The target is an Up-regulated in Daf-2 domain-containing protein from an unclassified Caulobacter, possibly just one domain of it.

Target sequence: MAHILYAVANATGMSAYLDSIEHSEDDCAIAALGVTHTGGGDNNWIFLPDCSDSRYWADHHITIKADNGAWVVSFWVNDDEGQTLYWSDFNGYSTEHPVPESKDVTDCTLMIVLENGSPKVIWRPW

The site is a largely nonpolar surface of strands, bordered by loops. The binder is a 66-residue minibinder with three helices.

Starting design: MDDYDPDVERANRGAGSREEYAAVVDRRLELHRDAAAGDSDRARRLRKFLKFFRRVALEEWDRRNA

Co-folded model of the target and the binder:
Amino acid sequence: MAHILYAVANATGMSAYLDSIEHSEDDCAIAALGVTHTGGGDNNWIFLPDCSDSRYWADHHITIKADNGAWVVSFWVNDDEGQTLYWSDFNGYSTEHPVPESKDVTDCTLMIVLENGSPKVIWRPW
Amino acid sequence: MDDYDPDVERANRGAGSREEYAAVVDRRLELHRDAAAGDSDRARRLRKFLKFFRRVALEEWDRRNA
């Protein structure tokens, strides 16, 4: 079952770029205080990649990087955890940040915030 | 050429009042007015998400300026 990201909001005050390794057609700039992929229609959503371990992560993730280099987040869906969203605050694989409420929820949104200088990913169902 | 926007730069520094910051956020949200209009399930979900985004952005401003 495909996991679909219907909107991404950038609440950090810094412009950023979303890079989807597996689906480069989803790549986009995200303005400071901006929201992407809101218009509807074909290809106006983002496929969330599936990745169950670090061996496959290089080809199966999405990053969002601040244009000024101040932060990065990476995220993917882990099939071994009941299709649960994970994220990391660096350009790499980690199991430190599962989002348990995302389990088996295919339609969702993400928002990036800075809390005390560190990026956090906020997940919500669509 | 850099895509400089003075309102965004002001928001990044946390200058001004909460009302000025809210106005910047609201201008950004206006870009989605057409997509969020109407009675479709998608439009209703988008309005809910944009309202949530507005709340989070203002709460972050409040934390920075506490």

All structures and binding effects described here are computed, and none has been measured. Each mutant is built on the best design so far and compared with it. Mutations always name binder residues, and target residues are marked as such.

In the binder's third helix, Arg42 hydrogen-bonds to the backbone of target His37, and Phe52 lies against target Met111, Ile122 and Arg124. Is predicted binding preserved, improved or reduced following Arg42Thr + Phe52Ile?

Result: Preserved, roughly, so the starting design stays. Thr42 loses the hydrogen bond, and Ile52 lets go of target Ile122, which binder Val56 picks up. That compensation may help explain the tolerance.

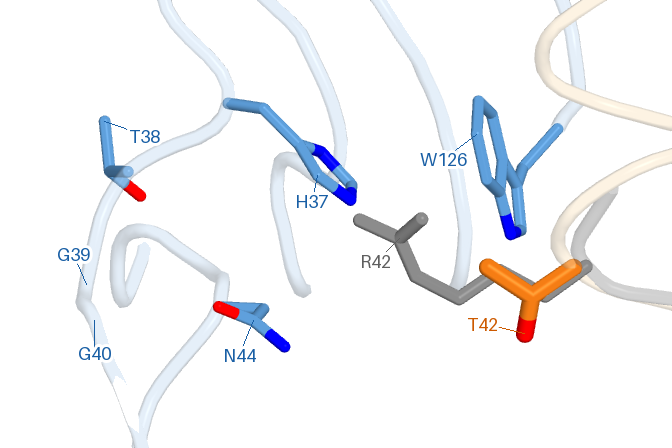
Arg42Thr near target His37, Gly40 and Trp126, with the old side chain gray, the new one orange and target residues blue. Here and below, any dashes link polar atoms that lie close in one sampled model; a bond that most other predictions lack is treated as absent in the text.

Binder Arg45 rests on target Trp126 and hydrogen-bonds to its backbone, while Val56 touches target Met111. Is the interaction likely to be reinforced by Arg45Phe + Val56Lys?

Result: No, likely undermined, and severely. No reliable bound structure emerges. Phenylalanine cannot donate arginine's hydrogen bond, and lysine brings charge to a nonpolar patch, so either could be responsible.

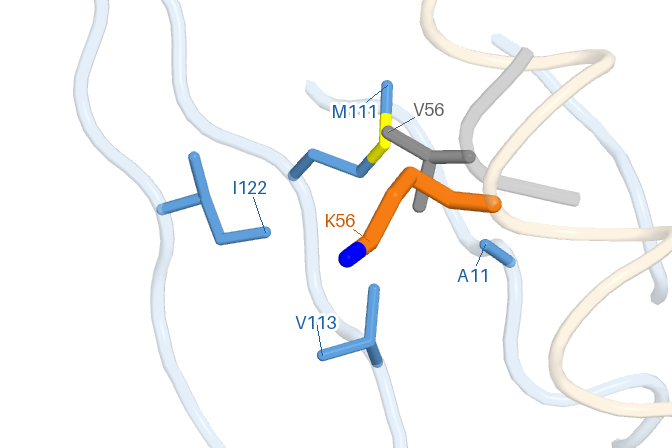
Val56Lys beside target Met111, Val113 and Ile122.

Also in the third helix, Phe53 sits among target Ala9, Ala11, Leu33, Val35 and Met111. If the binder acquires Arg45Glu + Phe53Met, which way would predicted binding move?

Result: Sharply downward, most likely. Glu45 still touches target Trp126 but makes no hydrogen bond, and Met53 loses target Val35. A flexible chain may fill this space less well than a ring.

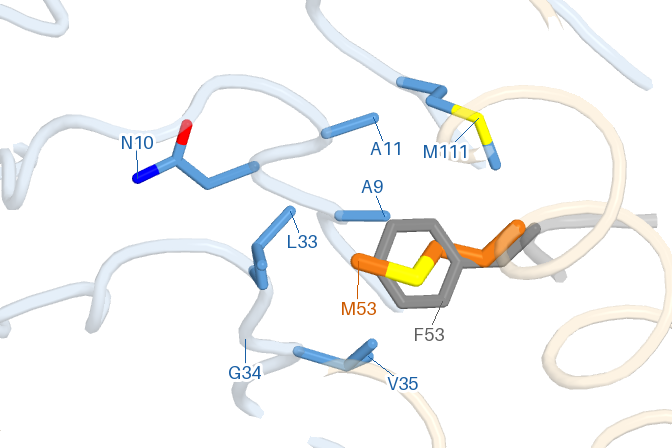
Phe53Met among target Ala9, Leu33, Val35 and Met111.

Binder Ala11, in the first helix, grazes target Leu33, and Glu60, in the third, brushes target Val113 and its surroundings. Does Ala11Gly + Glu60Ala reduce predicted affinity?

Result: No, it seems steady, and the pair is not adopted. Neither new residue keeps a stable contact, but there was probably little to lose.

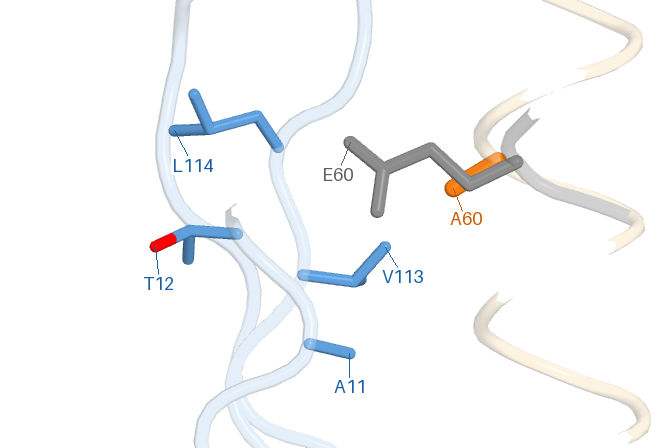
Glu60Ala near target Val113 and Leu114.

Binder Val8, in the first helix, lightly touches target Gly13 and Ala32, while Leu29, in the second, has no lasting contact. Is Val8Ser + Leu29Ile predicted to be deleterious to binding?

Result: No; it is advantageous in the model, and both mutations are carried forward. Ser8 only skims target Gly13 and Ile29 stays clear, but binder Asn12 gains a backbone-to-backbone hydrogen bond with that glycine. The benefit may be indirect, through how the first helix settles.

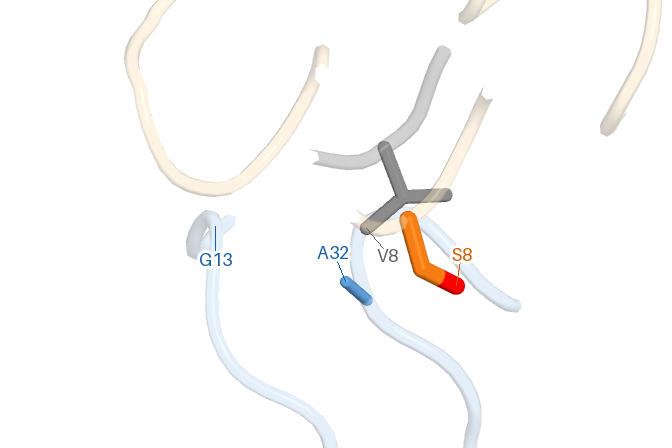
Val8Ser beside target Gly13 and Ala32.

In the second helix, Arg28 lies on target Leu33 and hydrogen-bonds to the backbone of target Ala32. In the third, Ala57 grazes the same leucine. Is modelled binding preserved, improved or reduced following Arg28Leu + Ala57Val?

Result: Greatly reduced. The binder shifts, Leu28 meets target Ala11 and Leu33 without a hydrogen bond, and Val57 skims target Met111 and Ile122. Binder Asn12 also loses its bonds to target Gly13. Arginine may help fix the binder's position, though the bulkier valine could also displace it.

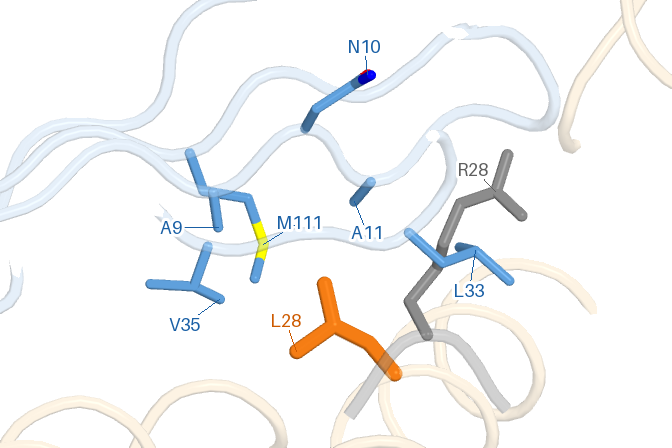
Arg28Leu near target Ala11 and Leu33, with the old binder overlaid on the new pose.

Binder Phe53 occupies its nonpolar cluster, while Arg63, late in the third helix, just reaches target Glu115. Is the interaction likely to be reinforced by Phe53Asn + Arg63Val?

Result: No, likely badly undermined. The model finds no convincing way to dock this mutant. A small polar amide among nonpolar side chains is the likelier cause, although it is not tested alone.

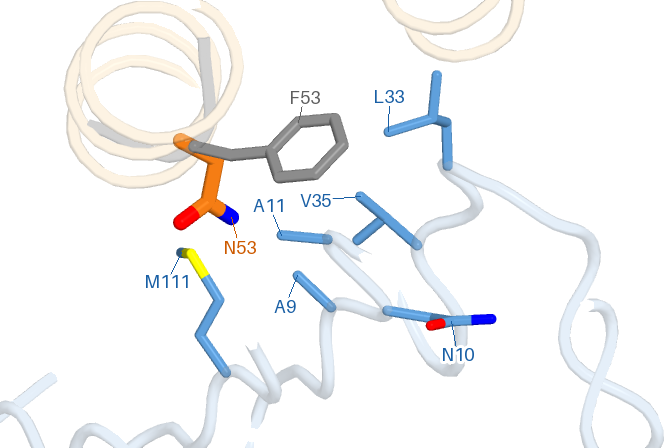
Phe53Asn among target Ala9, Leu33, Val35 and Met111, with the mutant overlaid on the earlier design's pose.

Binder Arg28 contacts target Ala32 and Leu33, and Val56 contacts target Met111. Which way would predicted binding move with Arg28Thr + Val56Phe?

Result: Downward, most likely. Thr28 bonds to the backbone of target Leu33, and Phe56 extends to target Val113 and Ile122. Yet binder Asn12 loses its bonds to target Gly13, so local gains may come at a cost elsewhere.

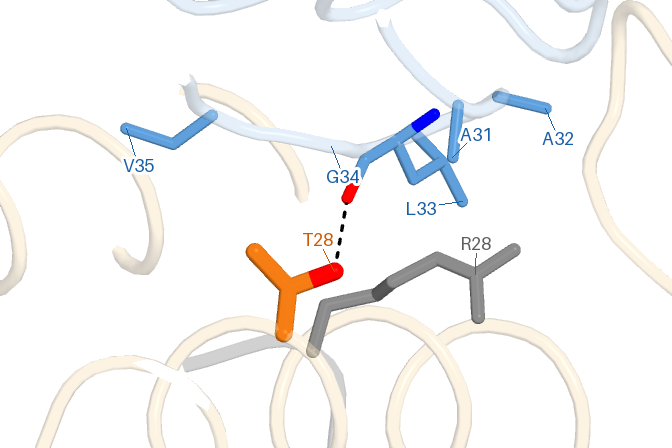
Arg28Thr beside target Ala32, Leu33, Gly34 and Val35.

Binder Arg28 and Arg45 each hydrogen-bond to target backbone, at Ala32 and Trp126 respectively. Does Arg28Glu + Arg45Leu reduce predicted affinity?

Result: Yes, it seems to fall steeply. Glu28 bonds to the backbone of target Val35 instead, and Leu45 keeps only its packing on target Trp126. Neither can donate a side-chain hydrogen bond as arginine does, which may matter at both places.

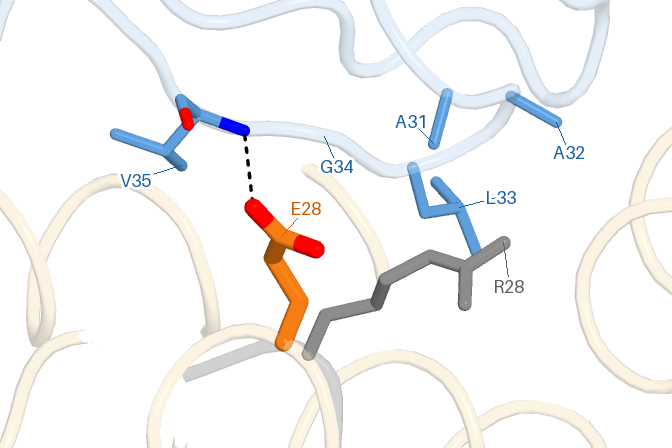
Arg28Glu beside target Ala32, Leu33, Gly34 and Val35.

One helical turn from binder Phe53, Phe49 covers target Ala7, Ala9, Val35, Thr109 and Met111. Is Phe49Leu + Phe53Val predicted to be deleterious?

Result: Yes, strongly so. Leu49 retains only target Thr109, and Val53 only target Met111. Nonpolar character alone appears insufficient, probably because these smaller side chains cannot span the surface.

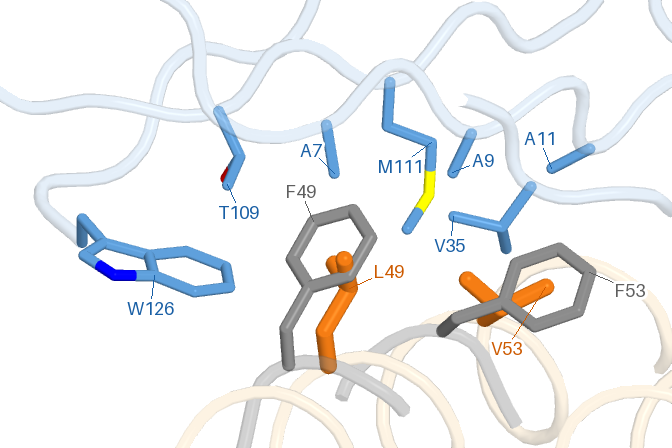
Phe49Leu + Phe53Val over target Ala9, Val35, Thr109 and Met111.

Binder Tyr21, in the second helix, shares target Leu33 with Phe53. Is predicted binding preserved, improved or reduced following Tyr21Phe + Phe53Tyr?

Result: Reduced. Phe21 keeps its contact, while Tyr53 trades packing against target Leu33 for a hydrogen bond to its backbone. That bond may not repay the cost of burying a hydroxyl.

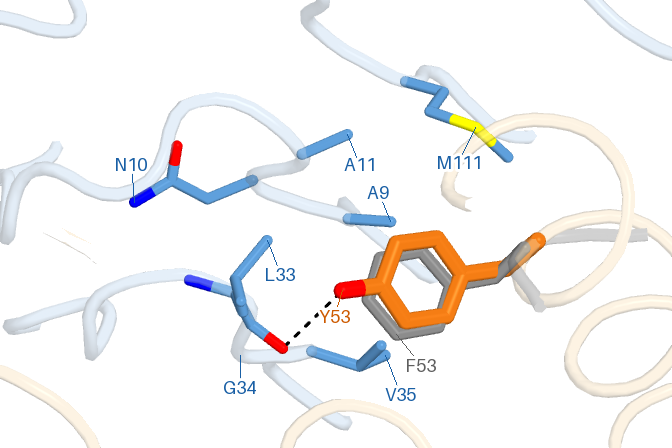
Phe53Tyr among target Ala9, Leu33, Val35 and Met111.

Binder His32, in the second helix, touches and hydrogen-bonds to target Val35 and Thr38, and Leu46, in the third, also leans on that threonine. Is the interaction likely to be reinforced by His32Arg + Leu46Trp?

Result: No, likely undermined. Arg32 keeps only the bond to the backbone of target Val35, while Trp46 spreads from target Ala7 to His37 and Trp126. The larger ring apparently fails to offset histidine's lost fit, or itself crowds the site.

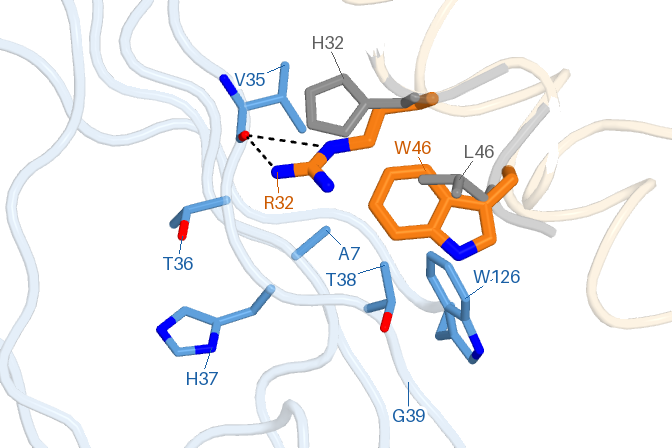
Leu46Trp + His32Arg around target Val35, His37, Thr38 and Trp126.

Binder Arg45 holds target Trp126, and Phe49 covers the neighboring strands. Which way would predicted binding move with Arg45Ile + Phe49Pro?

Result: Far downward, most likely, with no trustworthy complex. Besides removing the ring, proline probably disrupts the third helix, and isoleucine cannot replace arginine's hydrogen bond.

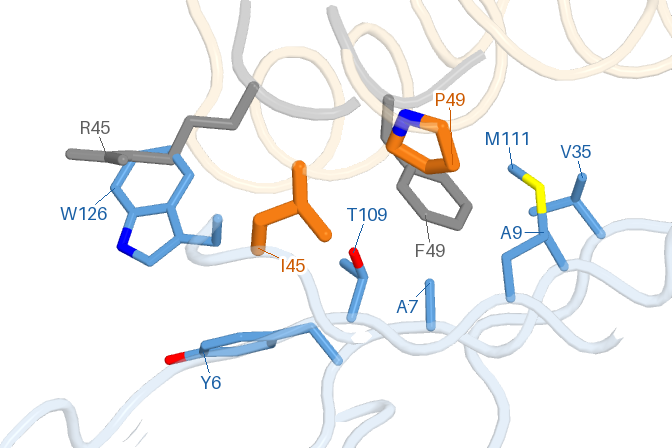
Phe49Pro + Arg45Ile near target Ala7, Val35, Met111 and Trp126.

Binder Leu46 touches target Thr38, a turn away from Phe49 on the strands. Does Leu46Asp + Phe49Trp reduce predicted affinity?

Result: Yes, it seems to decrease. The binder moves, Asp46 forms a salt bridge with target Arg124, and Trp49 leaves target Ala7, Ala9 and Val35 for the area around target Ile122. The new contacts appear a poor exchange for the original fit.

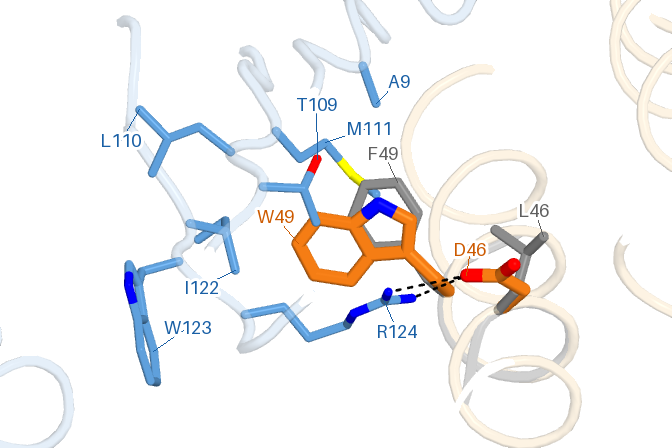
Phe49Trp + Leu46Asp near target Met111, Ile122 and Arg124, with the old binder overlaid on the new pose.

Binder Val24, in the second helix, brushes target Leu33, while Leu46 meets target Thr38. Is Val24Leu + Leu46Lys predicted to be deleterious?

Result: Yes, markedly. Leu24 adds no contact, and Lys46 leaves the threonine for target Trp126. Lysine may be a poor substitute for leucine's compact packing.

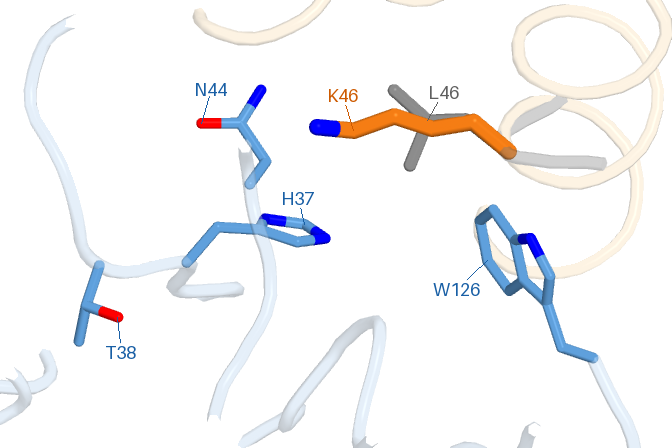
Leu46Lys near target Thr38 and Trp126.

The binder neighbors Arg45 and Leu46 contact target Trp126 and Thr38 respectively. Is modelled binding preserved, improved or reduced following Arg45Ile + Leu46Lys?

Result: Much reduced. Both new residues lie on target Trp126, and neither hydrogen-bonds to it. Moving the positive charge along by one position apparently cannot recreate arginine's geometry.

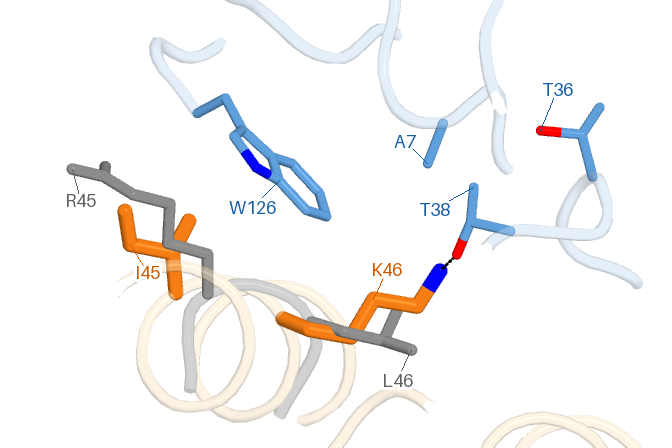
Leu46Lys + Arg45Ile near target Thr38 and Trp126.

Binder Tyr21 rests on target Leu33, and His32 bonds to target Val35 and Thr38. Is the interaction likely to be reinforced by Tyr21Lys + His32Tyr?

Result: No, likely undermined by a wide margin. Lys21 still touches the leucine, and Tyr32 loses only the hydrogen bond to the threonine. These small contact changes do not fully explain the drop.

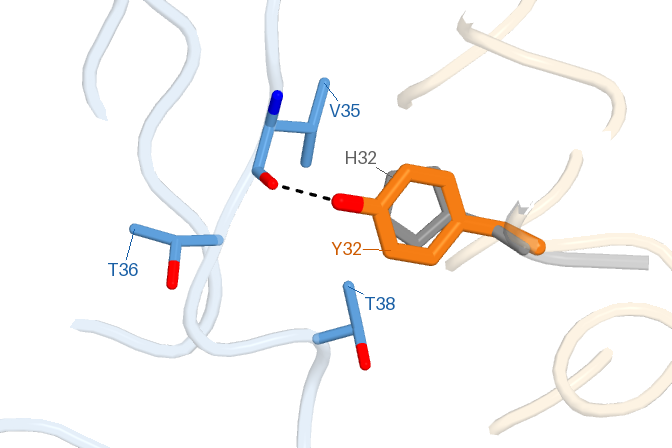
His32Tyr beside target Val35, Thr36 and Thr38.

Binder Asn12 hydrogen-bonds to the backbone of target Gly13, while Arg55, in the third helix, sits close to the similarly charged target Arg124. Which way would predicted binding move with Asn12Ala + Arg55Gln?

Result: Upward, most likely, and both mutations are carried forward. Ala12 gives up the hydrogen bonds and Gln55 makes no lasting contact, but the binder's first three residues now engage target Cys28, Thr36 and Ala31. Relief of charge repulsion and the newly docked tail could each contribute.

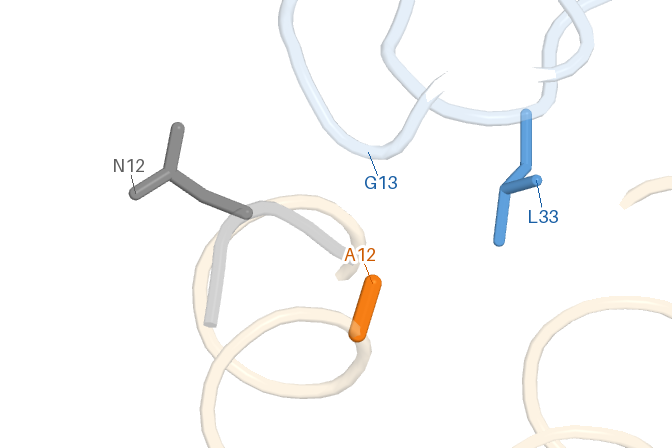
Asn12Ala near target Gly13 and Leu33, with the old binder overlaid on the new pose.

Binder Val24 now packs against target Leu33, and Arg42 hydrogen-bonds to the backbone of target Gly39 and Asn44. Does Val24Met + Arg42Gln reduce predicted affinity?

Result: Yes, it seems to decrease greatly. Met24 loses the leucine, Gln42 turns toward target Tyr6 and Trp126, and the tail's recent contacts disappear. Since Arg42Thr was tolerated earlier, suspicion leans toward position 24, though the surrounding design has changed.

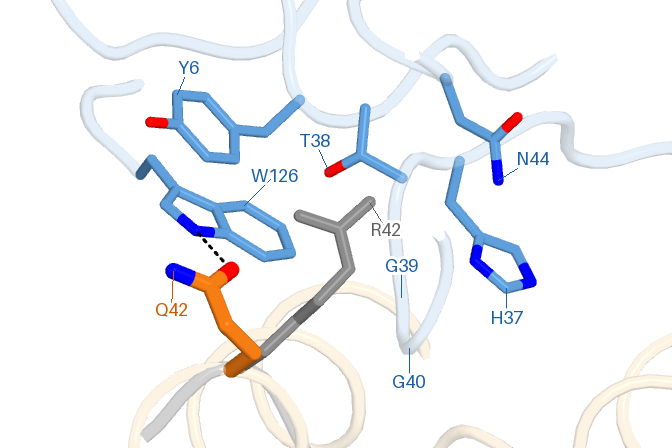
Arg42Gln near target Tyr6, Gly39, Asn44 and Trp126.

The best design overall carries Val8Ser + Asn12Ala + Leu29Ile + Arg55Gln. Its modelled interface is confident, and it is predicted to bind far better than the start.

Final design: MDDYDPDSERAARGAGSREEYAAVVDRRIELHRDAAAGDSDRARRLRKFLKFFRQVALEEWDRRNA

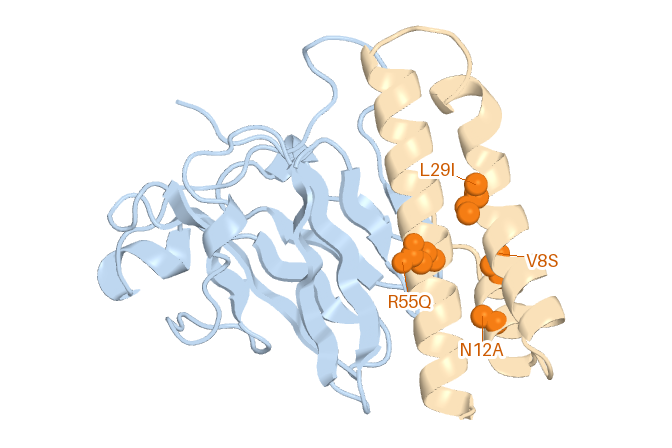
The final complex, with the target pale blue, the binder pale orange and side chains that differ from the start as orange spheres.

What does this target want? Because the mutations came in pairs, each preference is an inference. The predictions favor phenylalanine at binder positions 49 and 53, covering the nonpolar surface around target Ala9, Val35 and Met111. Around that core they favor arginine at 28 and 45 for bonds to target backbone, histidine at 32, leucine at 46, tyrosine at 21, and compact valines at 24 and 56.

Gains come at the margins, with small residues at 8 and 12 accompanied by isoleucine at 29 and neutral glutamine at 55, near target Arg124. The predictions argue against shrinking, enlarging or adding polarity to the two central rings, placing proline in the third helix, or introducing charge at 46 or 56.